Side-chain recognition between an antibody Fv and an AlpA family regulator

An aspartate stood out at the site considered here, its charged side chain next to a phenylalanine in a helical region rich in leucine and isoleucine. It belonged to the target, an AlpA family transcriptional regulator from Betaproteobacteria. The binder was an antibody Fv with heavy and light chains.

Target sequence, possibly a single domain: MFSNKSETIPEALKNFDQLPDTANVRQPVVQALYACSPASVWRGVNAGRIPKPRKLSPRTTCWNVGELRAALIAAGNQGA

Starting binder: VH: QVQLQESGPGLVKPSQTLSLTCSFSGFADKSNSFDLGWIRQPSGKGLEWLAYIYQYGDAYYNPSLKSRLTISKDTSKNQVSLKITSVTAADTAVYFCARATARVFSYWGQGTLVTVSS VL: DIQMTQSTSSLSASVGDRVTITCRASQRISNKVAWYQQKPGKAVKLLIYYGSRLASGVPSRFSGSGSGTDYTLTISSLQQEDFATYFCQQTYNSTVTFGQGTKLEIK

In silico complex, binder last:
Amino acid sequence: MFSNKSETIPEALKNFDQLPDTANVRQPVVQALYACSPASVWRGVNAGRIPKPRKLSPRTTCWNVGELRAALIAAGNQGA
Amino acid sequence: QVQLQESGPGLVKPSQTLSLTCSFSGFADKSNSFDLGWIRQPSGKGLEWLAYIYQYGDAYYNPSLKSRLTISKDTSKNQVSLKITSVTAADTAVYFCARATARVFSYWGQGTLVTVSS
Amino acid sequence: DIQMTQSTSSLSASVGDRVTITCRASQRISNKVAWYQQKPGKAVKLLIYYGSRLASGVPSRFSGSGSGTDYTLTISSLQQEDFATYFCQQTYNSTVTFGQGTKLEIK
Repeated sequence: MFSNKSETIPEALKNFDQLPDTANVRQPVVQALYACSPASVWRGVNAGRIPKPRKLSPRTTCWNVGELRAALIAAGNQGA
Repeated sequence: QVQLQESGPGLVKPSQTLSLTCSFSGFADKSNSFDLGWIRQPSGKGLEWLAYIYQYGDAYYNPSLKSRLTISKDTSKNQVSLKITSVTAADTAVYFCARATARVFSYWGQGTLVTVSS
Repeated sequence: DIQMTQSTSSLSASVGDRVTITCRASQRISNKVAWYQQKPGKAVKLLIYYGSRLASGVPSRFSGSGSGTDYTLTISSLQQEDFATYFCQQTYNSTVTFGQGTKLEIK
């Protein structure tokens, strides 16, 4: 159960770096990872740039940490 | 295109502090989750990781060298710097700057040679 | 710390050969392995990450495999431009450890 407290962008990124690949995160962390607005997260998902989320429950949407890491590595790996 | 350019003194005397700077540009992705780091390679030897710094300031160091290393960044200049104190001939190497995500180094500079001459 | 061992320091091979380079971790690392290519006068290049994922722009003749502690980089049909030194790296924890490198030379 995560806190209702908002994490700052630096805190969210620091905490993400220490999570195991099997963990899940909510949308504010995804916004921090991609430096974007809520709307931009969903545009990224629809375009295939951001991994699709999963439902933990009907009201709870999350992203797998391992999938996010793979996507971030792929985005940074544009080739020379 | 992503560019990483190392700058260093070329020659440093033993016992002095070696200072290196990496200038970076052209990161087209919008990720906030990356590190900038330093890896060195003595002539004819393998790669040795020195340090990396996370975008928001957390630094990680090679444990065997940690007491001599300081990594810092200047976001206003798009630069990351490394200092190595009390250098010896064993610190002679090519020094690479590199960008990583989740410890995977996707982009490397060409390297800069630093010679420690007694 | 996690040690990465490349037991072979150099290999000789001919154009067209299938080449396999191995890397052993001192503990299980859940496929958190990257492979790099280094040529004299060129920037180090990422080839493979997470054990088997091909980096952008890397030819399909390169592949990675392995599990647990044992990982391999395979070049299915060696080309002239593939003669280089290859390093493995664990990406499992917050430290960074490279293998010693394997130099691939023309026979």

All structures and binding effects were computed, not measured, and may be mistaken. Residues were numbered sequentially along each chain, without an antibody numbering scheme. Each variant was compared with the parent, the best design up to that point. The first parent was the starting binder, which had no reliably modelled position on the target.

1. The predicted binding call for R to K at heavy position 99 was essentially no change. This CDR-H3 edit kept the positive charge while exchanging a guanidinium group for an amine. Neither form was placed firmly enough to assign contacts, and the parent was retained.

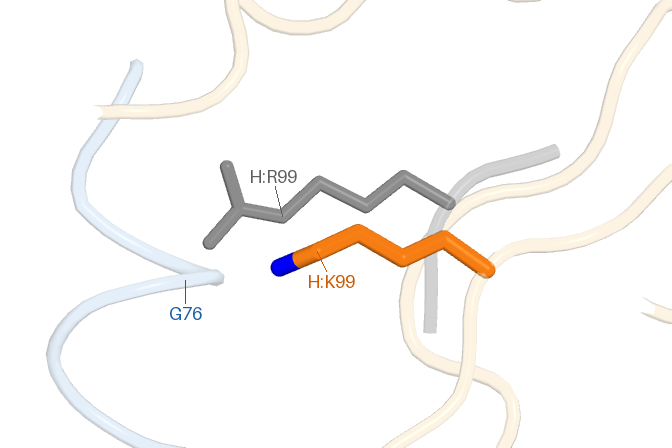
Heavy R to K at position 99 near target G76, with the old side chain in gray, the new one in orange and the target residue in blue. Only one of the repeated predictions is pictured each time, with dashes for its possible hydrogen bonds; the discussion ignores those that don't recur across predictions.

2. Our model suggested that A to S at heavy position 28 had little effect on recognition of the target. Serine added a small hydroxyl group to CDR-H1, but the binding geometry remained unresolved, and the edit was not kept.

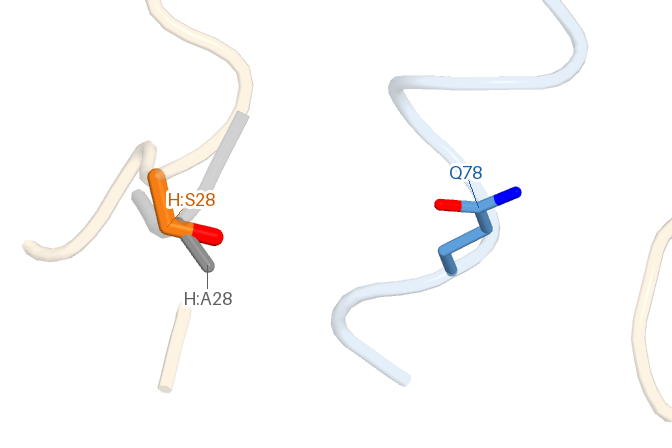
Heavy A to S at position 28, with target Q78.

3. It seemed that S to E at heavy position 106 left predicted affinity lower. Glutamate brought length and negative charge to CDR-H3. With no dependable arrangement of either complex, the loss could not be traced to a target residue. Serine stayed.

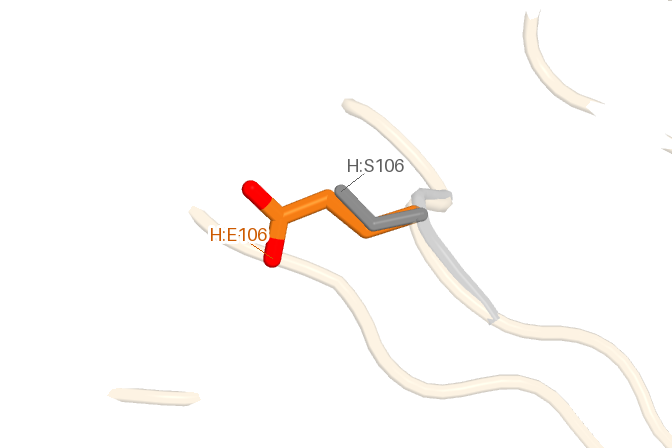
Heavy S to E at position 106, with the parent overlaid on the variant's pose and no target residue near enough to draw.

4. The edit was Y to R at light position 49, and the modelled hold on the target was looser. A framework aromatic ring bordering CDR-L2 gave way to a flexible cation. The ring may have offered a useful nonpolar surface, although the placement was too uncertain to show it. The parent stood.

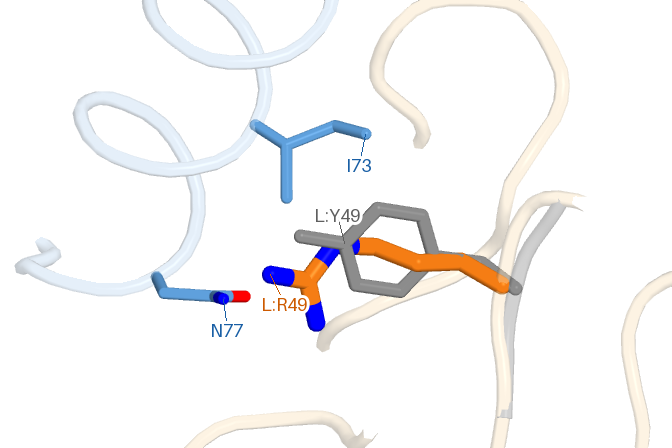
Light Y to R at position 49, with target I73 and N77 and the parent overlaid on the variant's pose.

5. When the binder took on Y to M at heavy position 56 and Y to N at light position 49, its engagement was expected to be impaired. CDR-H2 and the light framework each lost a ring, and no trustworthy contacts separated the effects. Neither edit was carried forward.

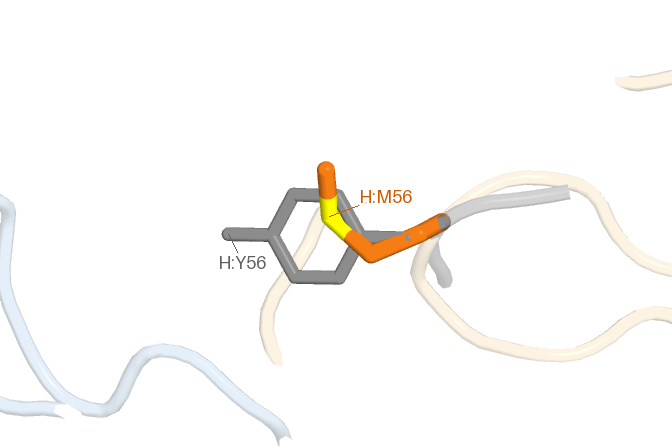
Heavy Y to M at position 56, with the parent overlaid on the variant's pose and no target residue within drawing range.

6. The computed call for S to L at heavy position 31 with Y to N at heavy position 56 was a loss of binding. CDR-H1 exchanged a hydroxyl for a branched hydrocarbon, while CDR-H2 exchanged a ring for a short amide. The complex remained ill defined, leaving the cause open, and both edits were dropped.

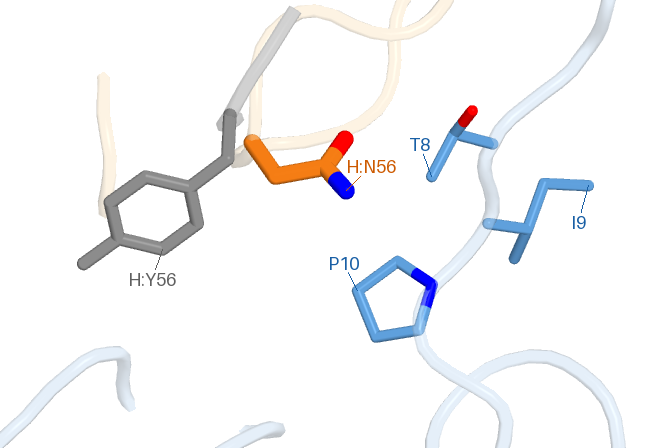
Heavy Y to N at position 56, with target T8, I9 and P10 and the parent overlaid on the variant's pose.

7. Our model suggested that A to L at heavy position 28 with Y to D at heavy position 54 hindered recognition. The pair added nonpolar bulk to CDR-H1 and replaced a CDR-H2 ring with a carboxylate. Either could have been responsible, and no settled geometry was available to explain the result. The parent was unchanged.

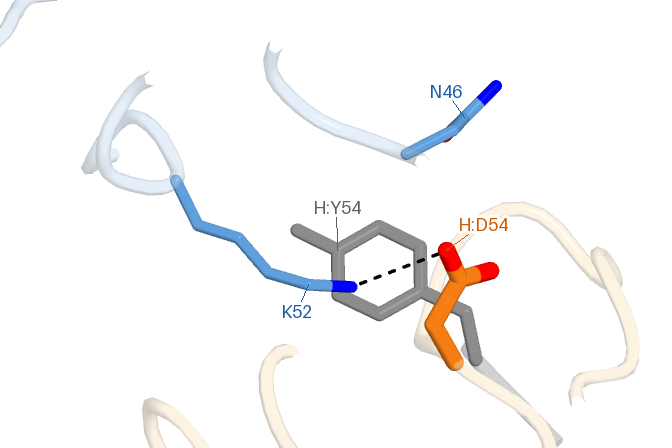
Heavy Y to D at position 54, with target N46 and K52 and the parent overlaid on the variant's pose.

8. It appeared that D to Y at heavy position 58 left computed affinity lower. CDR-H2 lost a negative charge and acquired a large ring. Without credible contacts, a missing charge could not be distinguished from unwelcome bulk. Aspartate was retained.

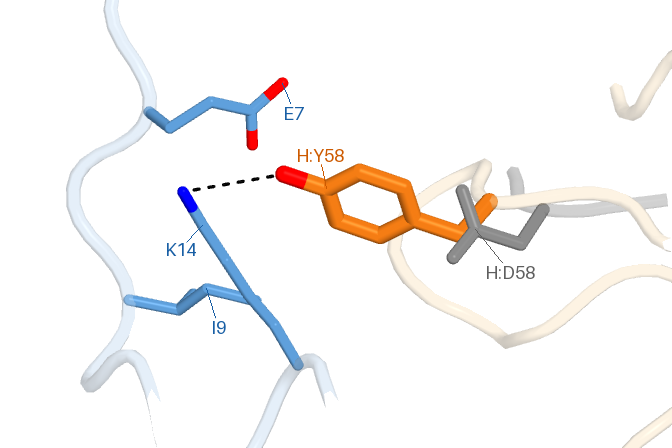
Heavy D to Y at position 58, with target E7, I9 and K14.

9. The edits were S to Y at heavy position 33 and S to Y at light position 56, and the predicted hold was far tighter. The binder now took up a well-defined position. Heavy Y33, in CDR-H1, lay against target F16, D17, L33 and L72 and formed a hydrogen bond with D17. Tyrosine plausibly suited this mixed surface because its ring could cover nonpolar side chains while its hydroxyl served a polar partner, a combination that serine could not offer. Light Y56, in CDR-L2, rested on target N77 and Q78. Neither edit was tested alone, so the gain belonged to the pair, and this variant became the parent.

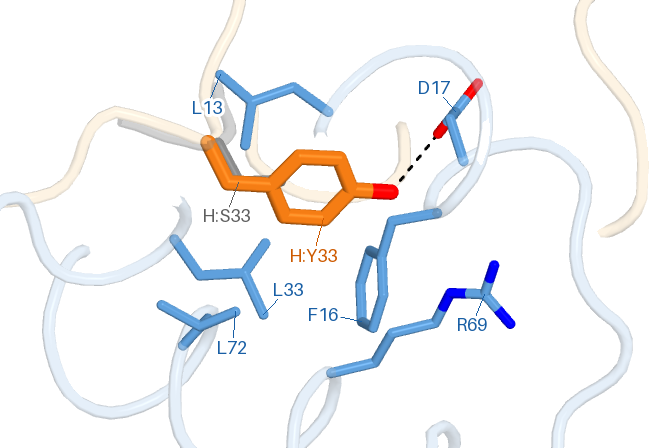
Heavy S to Y at position 33, among target L13, F16, D17, L33, R69 and L72.

10. With Y to H at heavy position 54 and Y to R at light position 49, engagement was predicted to be severely impaired. In the parent, heavy Y54 was hydrogen-bonded to target D17, and light Y49 leaned on target I73. The variant no longer had a reliable placement. Histidine may have been too short to preserve the bond, and arginine may have been a poor neighbour for isoleucine. The latter reading agreed with variant 4, but each edit's share was unknown. Both were discarded.

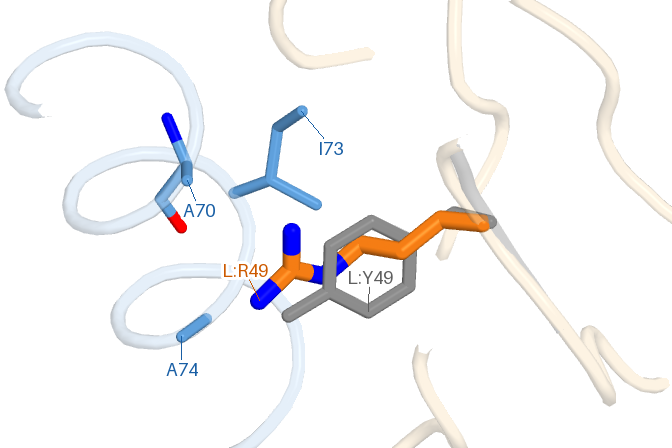
Light Y to R at position 49, with target A70, I73 and A74 and the variant overlaid on the parent's pose.

11. The modelled call for Y to K at heavy position 33 with Y to A at heavy position 60 was a loss of binding. Lysine gave up the tyrosine's contacts around target F16 and D17 and only grazed target Y34 and A35. In CDR-H2, heavy Y60 had merely brushed target Q18, and alanine made no lasting contact. Nearby, heavy N32 lost target L13 and its bond to the target A32 backbone, while heavy D29 left target A75. New contacts, from heavy Q55 to target L13 and from the heavy S106 backbone to target N77, apparently did not compensate. Position 33 looked the likelier cause, though it was not isolated. The parent stood.

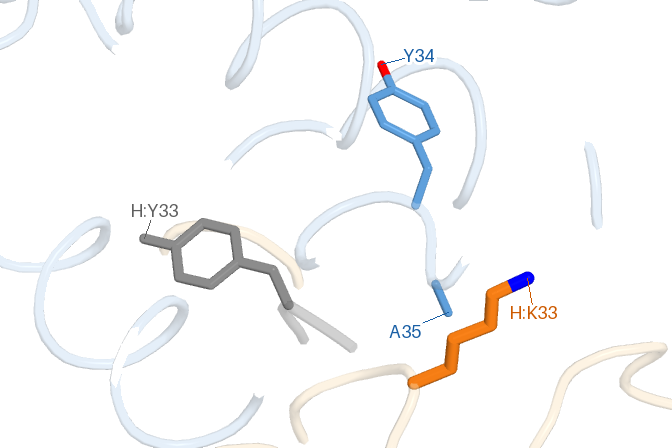
Heavy Y to K at position 33, with target Y34 and A35 and the parent overlaid on the variant's pose.

12. Our model suggested that Y to R at heavy position 56 enhanced recognition. The tyrosine had covered target P10 and L13, whereas arginine lay against target I9, perhaps using the hydrocarbon part of its long side chain. Heavy N32 moved from target L13 to I9, and heavy Y54 picked up L13. A salt bridge between heavy D58 and target K14 disappeared, as did the packing of heavy Y107 against target G76. The contacts gave no clear explanation, although a better overall fit around target I9 and L13 was possible. Heavy R56 entered the parent.

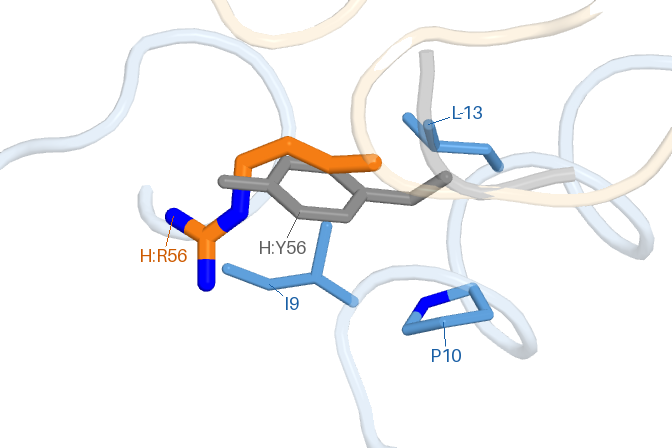
Heavy Y to R at position 56, with target I9, P10 and L13.

13. It seemed that D to A at heavy position 29 with Y to G at heavy position 33 left predicted affinity far lower. Heavy D29, in CDR-H1, had touched target A75, but alanine found no stable partner. Glycine made a main-chain hydrogen bond with target L33, yet had no side chain to cover target L13, F16 and L72 or to reach D17. The binder shifted, bringing heavy F34 against target L72 while heavy N32 lost target I9 and A35. Removal of the ring probably mattered, and glycine may also have loosened the loop, but the edits were not separated. Neither was kept.

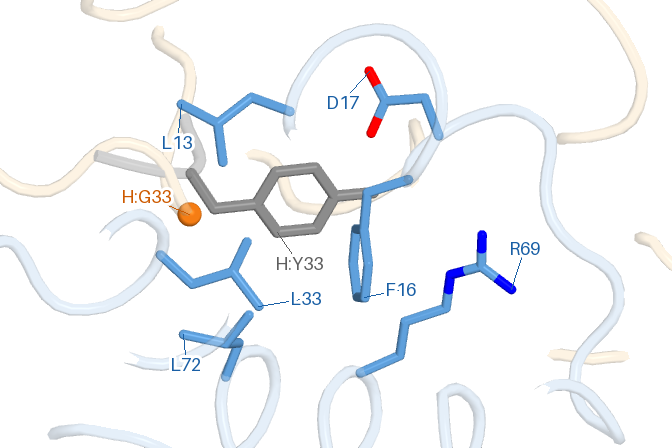
Heavy Y to G at position 33, among target L13, F16, D17, L33, R69 and L72.

14. The edit was A to L at heavy position 102, and the computed hold was far looser. This CDR-H3 alanine had sat against target I73. Leucine kept that contact and reached target R69, while heavy R56 gained target P10 and light R53 gained target A70. However, heavy Y107 lost its hydrogen bond to the backbone of target G76. The size of the loss was not obvious from these changes; one inference was that leucine crowded a space suited to a methyl group. Alanine stayed.

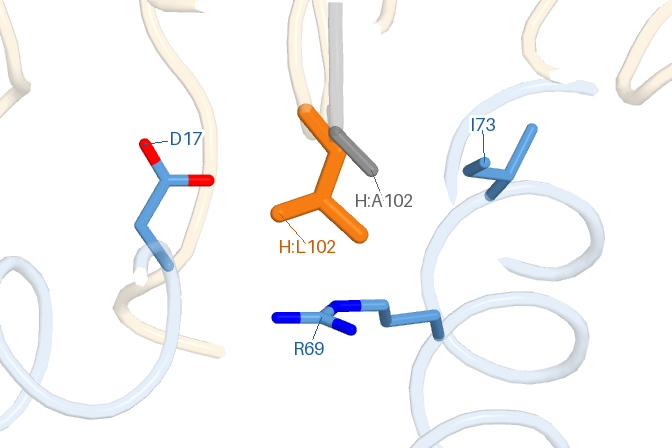
Heavy A to L at position 102, with target D17, R69 and I73.

15. When the binder took on Y to W at heavy position 54, its engagement was expected to be enhanced. Tyrosine had touched target L13 and hydrogen-bonded to target D17, whereas tryptophan lay against D17 without that bond. Heavy N32 regained target L13, and heavy Y33 added a hydrogen bond to target R69. The bond from position 54 thus appeared dispensable, and the broader ring may have helped its neighbours settle. A preference for a large aromatic group also fitted the losses with aspartate and histidine, although both had come with another edit. This variant became the parent.

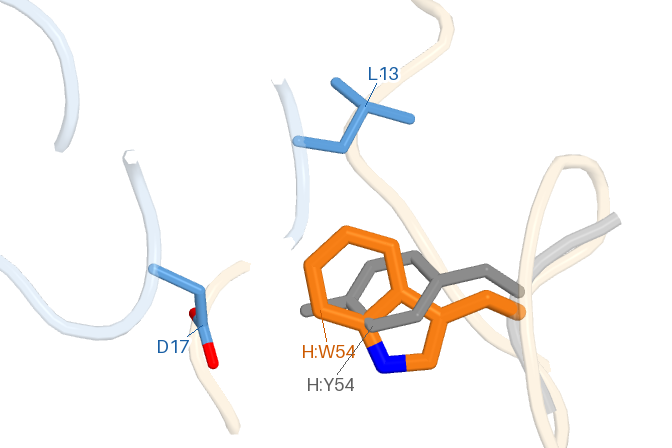
Heavy Y to W at position 54, with target L13 and D17.

16. The predicted binding call for A to Q at heavy position 28 was no appreciable change. Alanine had touched target G79, while the longer, polar glutamine made no persistent contact. That contact near the end of the target chain probably contributed little. The parent was retained.

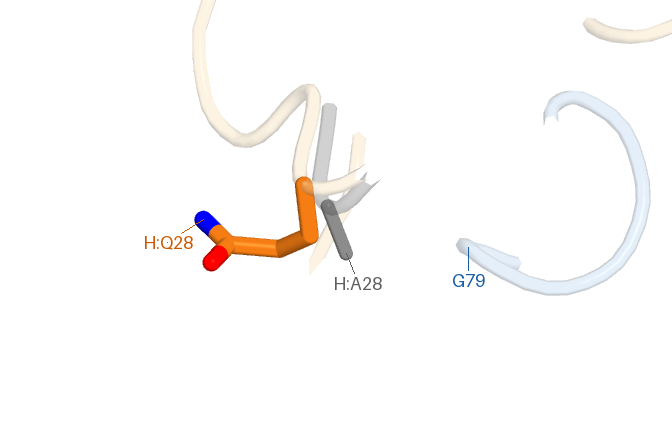
Heavy A to Q at position 28, with target G79.

The best design overall was variant 15, which carried heavy Y33, W54 and R56 together with light Y56. It was predicted to bind far better than the starting binder, through a confidently modelled interface.

Final binder: VH: QVQLQESGPGLVKPSQTLSLTCSFSGFADKSNYFDLGWIRQPSGKGLEWLAYIWQRGDAYYNPSLKSRLTISKDTSKNQVSLKITSVTAADTAVYFCARATARVFSYWGQGTLVTVSS VL: DIQMTQSTSSLSASVGDRVTITCRASQRISNKVAWYQQKPGKAVKLLIYYGSRLAYGVPSRFSGSGSGTDYTLTISSLQQEDFATYFCQQTYNSTVTFGQGTKLEIK

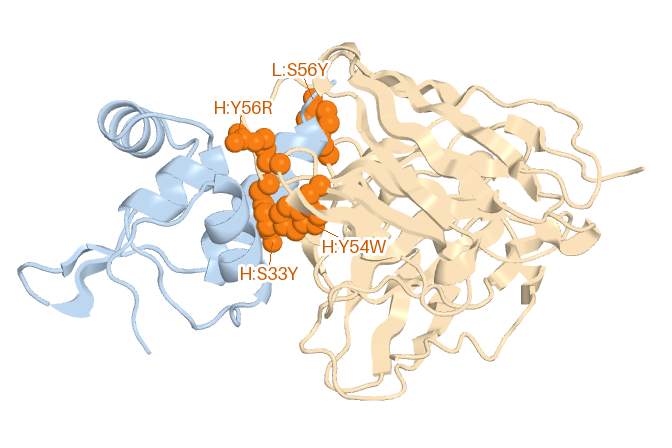
The whole final complex, with the target in pale blue, the binder in pale orange and the side chains that differ from the start as orange spheres.

The predictions favored a binder that covered the target's nonpolar helical surface while meeting the polar groups around it. At the centre, they favored tyrosine at heavy position 33, packed against target L13, F16, L33 and L72 and hydrogen-bonded to target D17 and R69. Its benefit was seen jointly with light Y56, which lay on target N77 and Q78. Single edits supported a broad aromatic ring at heavy 54 beside target D17, arginine at heavy 56 against target I9, and a small side chain at heavy 102 against target I73.

Unchanged residues completed the modelled interface. Light Y49 and Y50 and heavy T101 and V104 gathered around target I73, while heavy S31, N32 and Y107 hydrogen-bonded to the target backbone. Salt bridges joined heavy R103 to target D17 and light K32 to target D21. Heavy position 28 tolerated serine or glutamine.

The predictions weighed against bulk at heavy 102 and arginine at light 49 and, on the evidence of paired edits, against removing the ring at heavy 33 or shrinking it at heavy 54. Glutamate at heavy 106 and tyrosine at heavy 58 were also disfavored, though only the poorly placed starting binder was tested with them.